Client: The target is a DUF6894 domain-containing protein from Methylobacterium: MCHTPCYLTDTDDGRIFVPGNPVSGFDCPRKARAAADRALGSMTTEVLPGGERHVLRAIVRDEADQVIYEAAVTFAGEWKIPIAA
The starting design is a 94-residue minibinder: SDEDEEEFNFILNRIKEYAKRVAKGDTEALYKLIDIVIVNPDELAKFADELIFFLTAKGKEWTLKIKYFSDGSFTLTLEDSDYSVHLEFERRIN

The predicted pose of the binder on its target:
Amino acid sequence: MCHTPCYLTDTDDGRIFVPGNPVSGFDCPRKARAAADRALGSMTTEVLPGGERHVLRAIVRDEADQVIYEAAVTFAGEWKIPIAA
Amino acid sequence: SDEDEEEFNFILNRIKEYAKRVAKGDTEALYKLIDIVIVNPDELAKFADELIFFLTAKGKEWTLKIKYFSDGSFTLTLEDSDYSVHLEFERRIN
């Protein structure tokens, strides 16, 4: 249960935006930031990059919807030698 | 401290093991490697602004570079002669 103060983590993997759920919120901004970082790490398991950029985002907001933490992971793979033939 | 250094070395050894597996073609290990770095930035940054690892697997030489910046962001590159993965982590505390 999330009690005041309540911090929520939203995530966006470029396809689906998932707003934070008050039931699973945090009462400490440091805990919410750590949870955002863990969510970003977990989201990187979806696609191995093959030249395409992927941007993953997480934010932490308070009960007044003020953003207190923003984090993003951008990753891509690049072939140094042409692989088309 | 001794506890901080032990934690750094533990995380560092896990990074090295996953990087070896990536160099052998284990794509799941790439995501594990990225996850370890994302969730342990403070533990890693205590001892170095930049970490560089040299790995040999399947006759190829790989370089893993992790660089930390004062604003809490970092970059990660894993590459050999043919391929490079580049990751940027950015954060801002308001």
């Amino acid at each position: 249960m999330c009690h005041t103060p309540c911090y929520l983590t939203d995530t966006d993997d470029g396809r689906i935006f998932v707003p934070g759920n008050p039931v699973s919120g945090f009462d400490c901004p440091r805990k919410a930031r750590a949870a955002a970082d863990r969510a970003l790490g977990s989201m990187t398991t979806e696609v191995l990059p093959g030249g395409e950029r992927h941007v993953l985002r997480a934010i932490v907001r308070d009960e007044a919807d003020q953003v207190i933490y923003e984090a993003a992971v951008t990753f891509a793979g690049e072939w140094k030698i042409p692989i088309a033939a | 401290s001794d506890e901080d250094e032990e934690e750094f070395n533990f995380i560092l050894n896990r990074i090295k093991e996953y990087a070896k597996r990536v160099a052998k073609g284990d794509t799941e290990a790439l995501y594990k490697l990225i996850d370890i770095v994302i969730v342990n930035p403070d533990e890693l940054a205590k001892f170095a602004d930049e970490l560089i690892f040299f790995l040999t697997a399947k006759g190829k030489e790989w370089t893993l570079k992790i660089k930390y910046f004062s604003d809490g962001s970092f970059t990660l590159t894993l590459e050999d002669s043919d391929y490079s993965v580049h990751l940027e982590f950015e954060r801002r505390i308001n």
Where do they meet?

Consultant: The binder's fourth strand pairs with the target's strand from Ile68 to Trp79, while its second helix meets the target's helical surface around Asp37 and Thr45. All structures and binding effects here are computed, not measured.

Client: Does p.Asp82Tyr/p.Glu90Lys improve predicted recognition of the target?

Consultant: Yes, it improves, and this variant becomes the current lead. Loop residue Tyr82 keeps aspartate's contact with target Trp79 and backbone bond to target Lys80. In the fourth strand, Lys90 keeps the backbone bond to target Ala72. Both changes remove negative charge, but the contacts don't explain the gain.

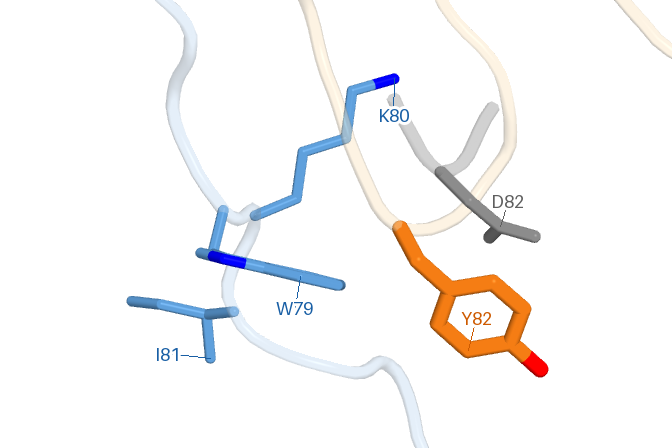
p.Asp82Tyr beside Trp79 and Lys80, with the old side chain gray, the new one orange and target residues blue. In every panel, a dashed line is a polar contact in that particular model; the discussion ignores those that don't recur across predictions.

Client: Is p.Tyr31Phe/p.Asp35Ser/p.Val85Ala predicted to bind more tightly or more loosely than the current lead?

Consultant: More tightly, so all three carry forward. In the second helix, Phe31 adds target Pro49 to tyrosine's contacts with Thr45 and Leu48, and Ser35 settles against target Gly41, which aspartate only grazed. Strand residue Ala85 meets target Phe75. Smaller side chains may allow a closer fit.

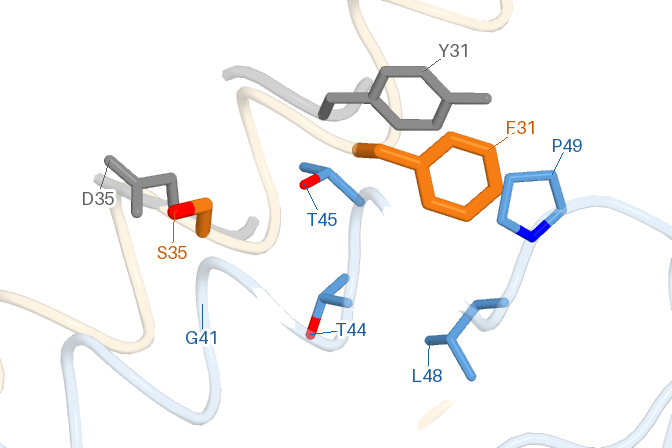
p.Tyr31Phe and p.Asp35Ser with target Gly41, Thr45, Leu48 and Pro49.

Client: Pick the word for the predicted binding of p.Glu5Arg/p.Leu87Ala: stronger or weaker?

Consultant: Weaker, by far. Position 5, in the first helix, has no lasting target contact either way. Strand residue Leu87 rests against target Val73 and Phe75, whereas alanine hardly reaches the target, and Ala85 loses its contact too. Lost hydrophobic packing is the likely cause.

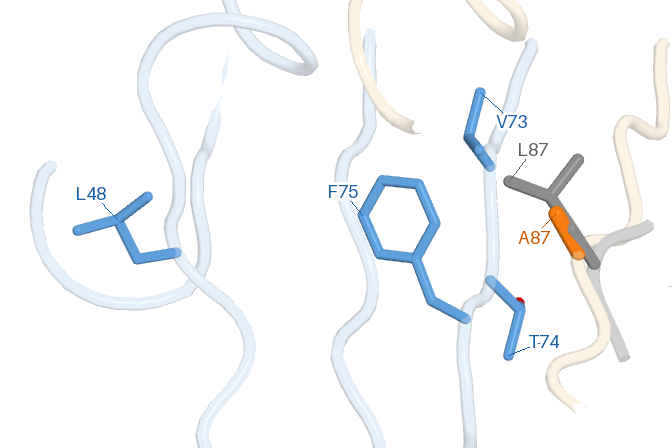
p.Leu87Ala with target Val73 and Phe75.

Client: Check whether p.Val22Ile/p.Ile38Val gives the target a stronger predicted partner.

Consultant: No, a much weaker one. Position 22, in the first helix, stays off the interface. In the second helix, Ile38 touches target Asp37, while the shorter valine finds no steady contact here. Either change could be responsible.

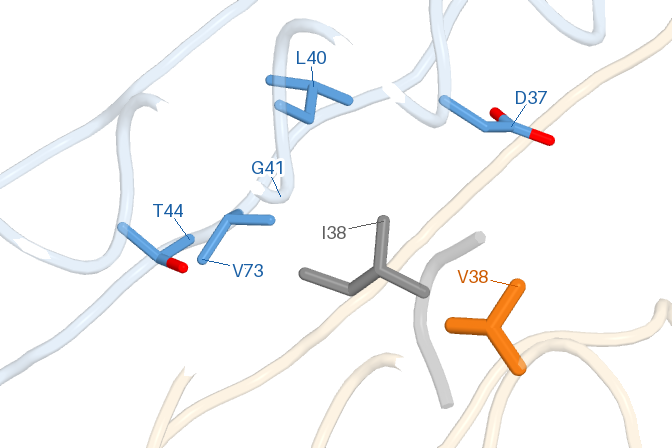
p.Ile38Val with target Asp37, Leu40 and Gly41.

Client: Characterise the predicted outcome of p.Ile38Val/p.Asp80Gly.

Consultant: Impaired binding. This time Val38 trades target Asp37 for Leu40 and Gly41, and binder Ile34 shifts from target Thr44 to Leu48. Gly80, in the third strand, retains the backbone bond to target Lys80. Contacts are mostly rearranged, leaving the cause unclear.

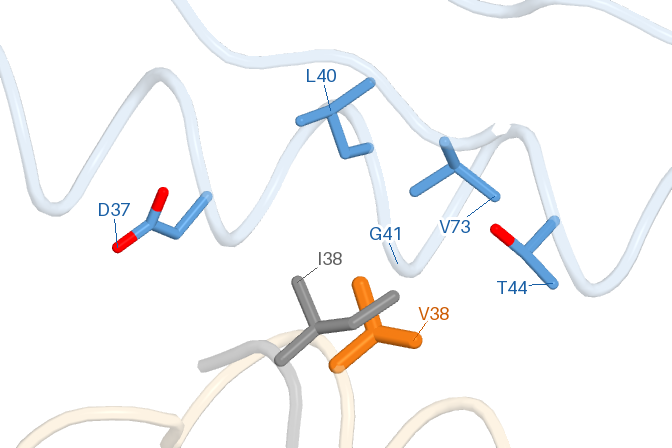
p.Ile38Val with target Asp37, Leu40, Gly41 and Thr44.

Client: Does p.Pro41Ala/p.Asp80Ser/p.Phe89Ile improve predicted recognition?

Consultant: No, it worsens sharply. Strand residue Phe89 lies against target Ala71 and Val73, but isoleucine only skims that strand, suggesting the ring's reach matters. Helix residue Ala41 loses proline's faint contact with target Asp37, while Ser80 keeps the backbone bond.

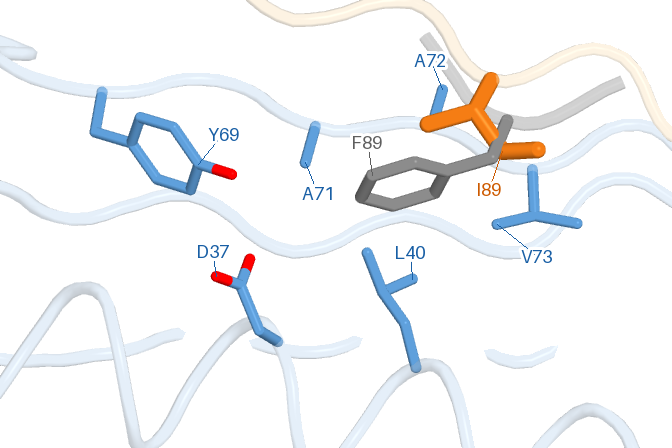
p.Phe89Ile with target Ala71, Ala72 and Val73.

Client: Is p.Pro41Ser/p.Ser81Pro/p.Phe89Tyr expected to bind more tightly or more loosely?

Consultant: Much more loosely. Tyr89 hydrogen-bonds to target Asp37 and Tyr69 and meets Leu40 and Val73, but leaves Ala71. Those bonds may not repay the cost of burying a hydroxyl. Replacing Pro41, which again loses its light contact, or stiffening the loop with Pro81 could also hurt.

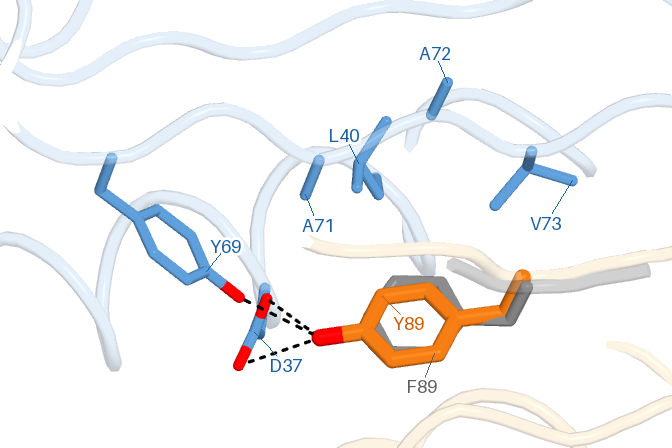
p.Phe89Tyr with target Asp37, Leu40, Tyr69 and Val73.

Client: Stronger or weaker predicted binding for p.Phe89Met/p.Arg92Lys?

Consultant: Weaker. Met89 keeps target Val73 but not Ala71. Further along the strand, Lys92 keeps the backbone bond to target Glu70 but lacks arginine's salt bridge to it. Each change preserves the general chemistry yet gives up a contact.

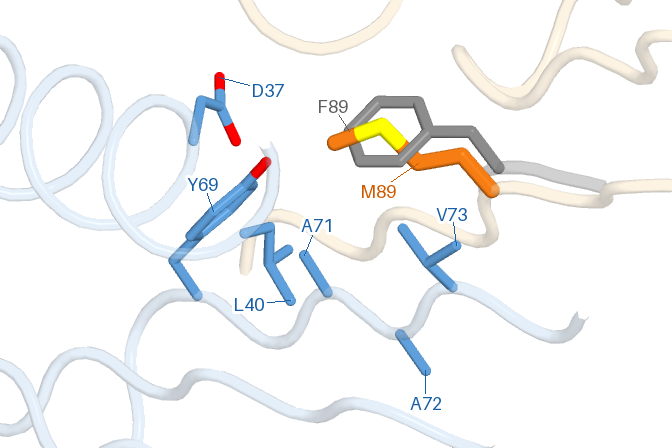
p.Phe89Met with target Ala71 and Val73.

Client: Check whether p.Phe31Leu/p.Tyr83Leu/p.Asn94Asp makes a stronger predicted partner.

Consultant: No, a far weaker one. Leu31 loses target Leu48 and Pro49. Tyr83, in the fourth strand, spans target Gly77, Glu78 and Trp79, whereas leucine reaches only Trp79. Terminal Asp94 loses asparagine's hydrogen bond to the target's Val67 backbone. Leucine seems a poor substitute for these broad rings, though the blame can't be divided.

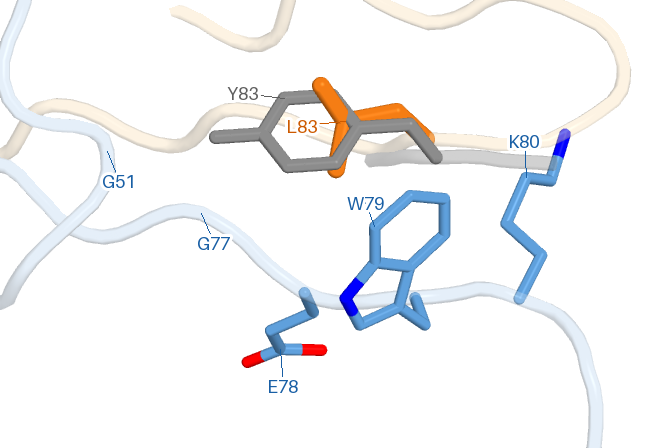
p.Tyr83Leu with target Gly77, Glu78 and Trp79.

Client: Characterise the predicted outcome of p.Tyr82Trp/p.Arg91Lys/p.Ile93Asn.

Consultant: Impaired binding. Trp82 moves from target Trp79 to Ile81. In the strand, Lys91 escapes arginine's closeness to the similarly charged target Arg33, but drops its hydrogen bond to target Tyr69. Asn93 keeps Tyr69 and loses isoleucine's contact with Arg33. The losses may outweigh the relief from repulsion.

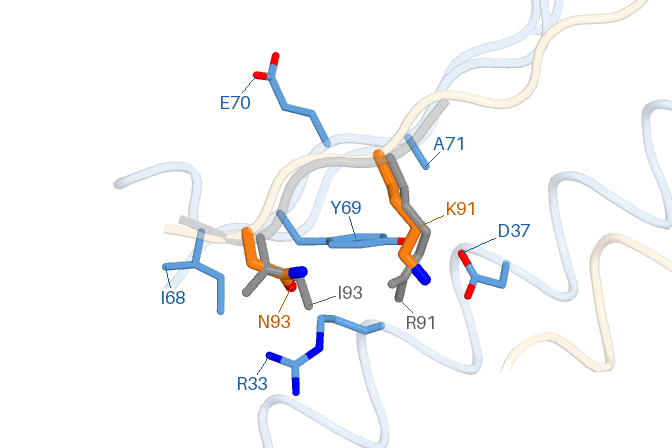
p.Arg91Lys and p.Ile93Asn with target Arg33, Tyr69 and Ala71.

Client: Does p.Tyr83His/p.Asn94Asp improve predicted recognition?

Consultant: No, it worsens greatly, and the binder can't be placed reliably, so the new contacts are unknown. Histidine is smaller and more polar, and may not cover tyrosine's patch. Asp94 is again present, however, and could contribute.

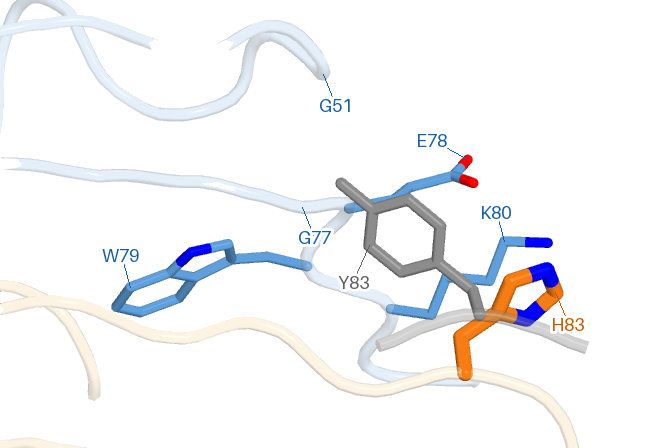
p.Tyr83His with target Gly77, Glu78 and Trp79.

Client: Is p.Ile34Val/p.Glu79Ile predicted to bind more tightly or more loosely?

Consultant: More loosely. Helix residue Val34 still meets target Thr44, as isoleucine does. In the third strand, Glu79 forms a salt bridge with target Lys80, which uncharged Ile79 merely brushes. That lost charge pair is the more visible explanation.

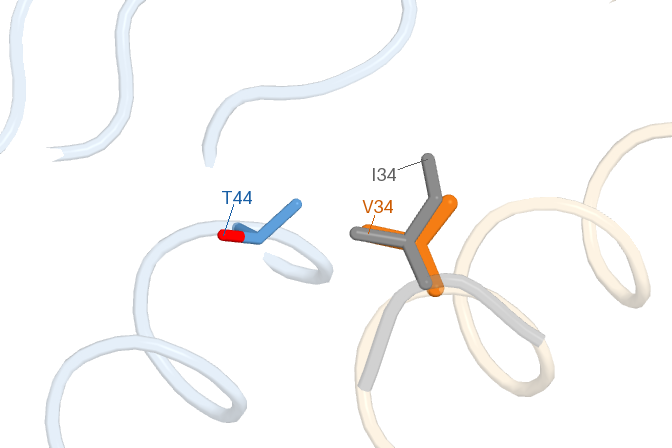
p.Ile34Val with target Thr44.

Client: Stronger or weaker predicted binding for p.Phe31Tyr/p.Lys90Glu/p.Ile93Glu?

Consultant: Much weaker. Two changes restore starting residues: Tyr31 loses target Leu48 and Pro49, while Glu90 keeps the backbone bond. Glu93 gains a salt bridge with target Arg33 in place of isoleucine's packing, but that doesn't rescue the combination.

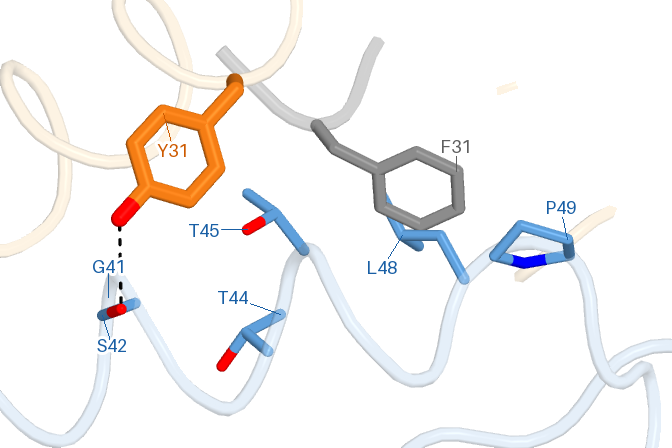
p.Phe31Tyr with target Thr45, Leu48 and Pro49.

Client: Check whether p.Tyr82Leu/p.Asn94Tyr makes a stronger predicted partner.

Consultant: No, a weaker one. Leu82 preserves tyrosine's contacts. Tyr94 lies against target Val67, Ile68 and Glu70, swapping the hydrogen bond to Val67 for one to Glu70. Meanwhile binder Phe89 loses target Val73, so the bulkier end may disturb the fit further along.

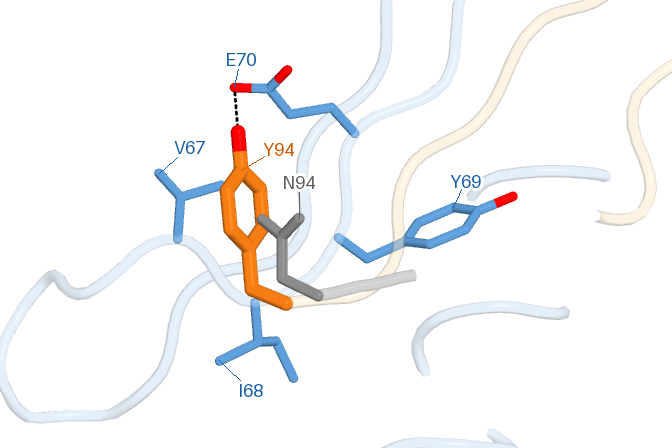
p.Asn94Tyr with target Val67, Ile68 and Glu70.

Client: Characterise the predicted outcome of p.Tyr83Pro/p.Glu88Phe/p.Arg92Glu.

Consultant: Severely impaired binding, with no dependable bound arrangement. All three sit in the pairing strand. Proline removes the ring at 83 and tends to distort strands, while Glu92 would face target Glu70 with a like charge. Glu88 bonds to target Thr74 through its backbone, so phenylalanine's effect is unclear.

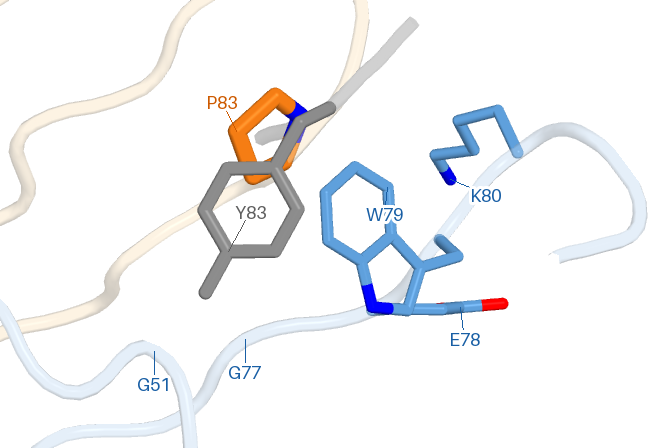
p.Tyr83Pro with target Gly77, Glu78 and Trp79.

Client: Does p.Glu79Ala/p.Leu87Asp improve predicted recognition?

Consultant: No, it is far worse, and the binder's placement is uncertain. Ala79 can't form the salt bridge to target Lys80. Asp87 would put a charge against hydrophobic target Val73 and Phe75, probably a costly burial.

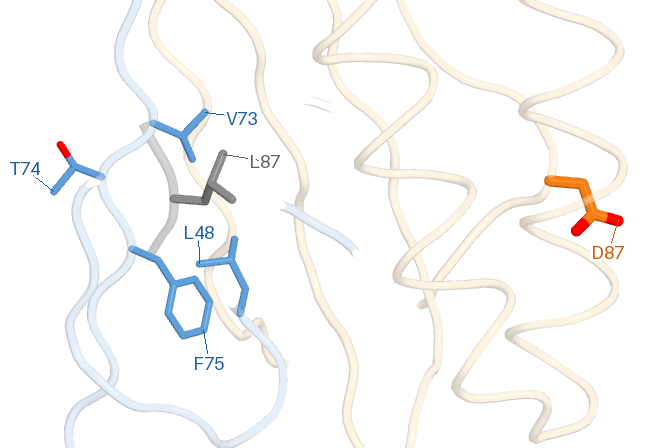
p.Leu87Asp, laid onto the earlier design's pose, with target Val73 and Phe75.

Client: Is p.Phe31Trp/p.Ser81Asp/p.Phe89Glu expected to bind more tightly or more loosely?

Consultant: Far more loosely, without a trustworthy model of the complex. Glu89 would bring charge to the nonpolar patch at target Ala71 and Val73, and Trp31 may crowd the target's helix. Loop residue Ser81 has little contact to lose.

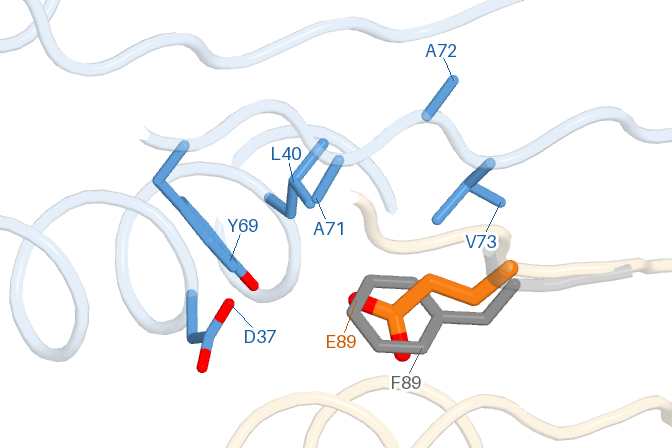
p.Phe89Glu with target Asp37, Ala71 and Val73.

Client: Stronger or weaker predicted binding for p.Ser35His/p.Tyr83Asp/p.Arg92Tyr?

Consultant: Much weaker, and again the docking is unresolved. His35 may be too large against target Gly41, Asp83 replaces the ring with an acid near target Glu78, and Tyr92 can't form a salt bridge with target Glu70.

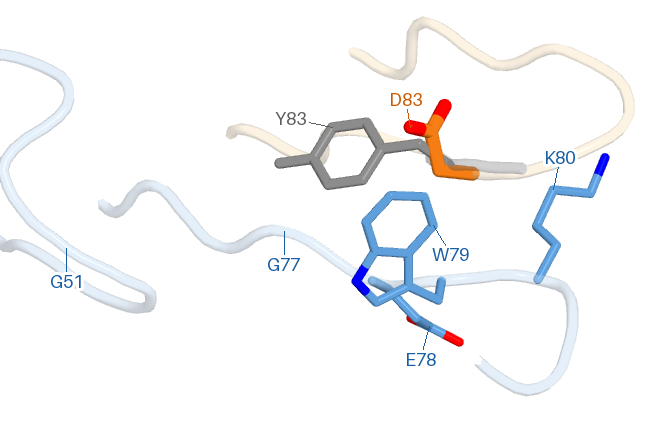
p.Tyr83Asp with target Gly77, Glu78 and Trp79.

Client: Check whether p.Ile38Val/p.Trp62Arg/p.Asp80Gly makes a stronger predicted partner.

Consultant: Yes, a stronger one, and it becomes the current lead. Val38 meets target Leu40 instead of Asp37, Gly80 keeps its backbone bond, and binder Ser84 gains a hydrogen bond to target Lys80. Since p.Ile38Val/p.Asp80Gly alone fares worse, p.Trp62Arg makes the difference in this combination. Position 62, in the second strand, has no steady target contact either way, so the effect is presumably indirect.

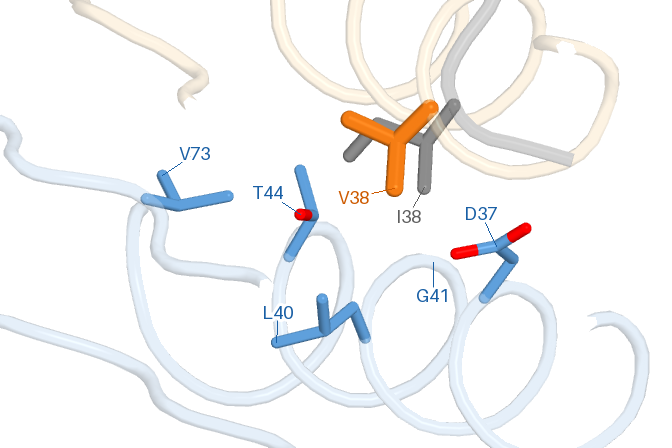
p.Ile38Val with target Asp37, Leu40 and Val73.

Client: Which design is best overall?

Consultant: That last one, predicted to bind far better than the start, with a confidently modelled interface. It carries p.Tyr31Phe/p.Asp35Ser/p.Ile38Val/p.Trp62Arg/p.Asp80Gly/p.Asp82Tyr/p.Val85Ala/p.Glu90Lys.
Its sequence is: SDEDEEEFNFILNRIKEYAKRVAKGDTEALFKLISIVVVNPDELAKFADELIFFLTAKGKERTLKIKYFSDGSFTLTLEGSYYSAHLEFKRRIN

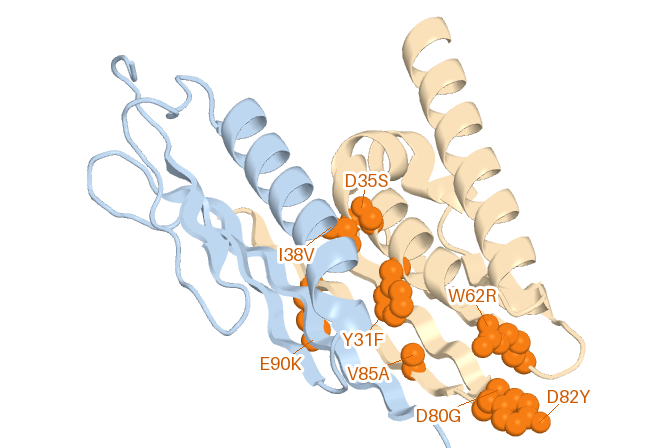
The final complex, target pale blue and binder pale orange, with side chains that differ from the start as orange spheres.

Client: What does this target want from a binder?

Consultant: Changes come in groups, so individual preferences are inferences. The predictions favor an intact strand, backbone-bonded through binder positions 84, 86, 88, 90, 92 and 94. Along it, they favor Tyr83 across target Gly77 to Trp79, hydrophobic Leu87 against target Val73 and Phe75, Phe89 over target Ala71 and Val73, and Ile93 by target Arg33 and Tyr69. On the binder's helix, they favor Phe31 against target Leu48 and Pro49, and a small residue at 35 facing target Gly41. Binder Glu79 and Arg92 supply opposite charges for target Lys80 and Glu70.

They disfavor smaller or charged residues at 83, 87 and 89, proline in the pairing strand, and giving up those salt bridges. Even similar replacements for Phe31 and Phe89 appear only in poorer variants, and a new polar bond is no guarantee of better predicted binding.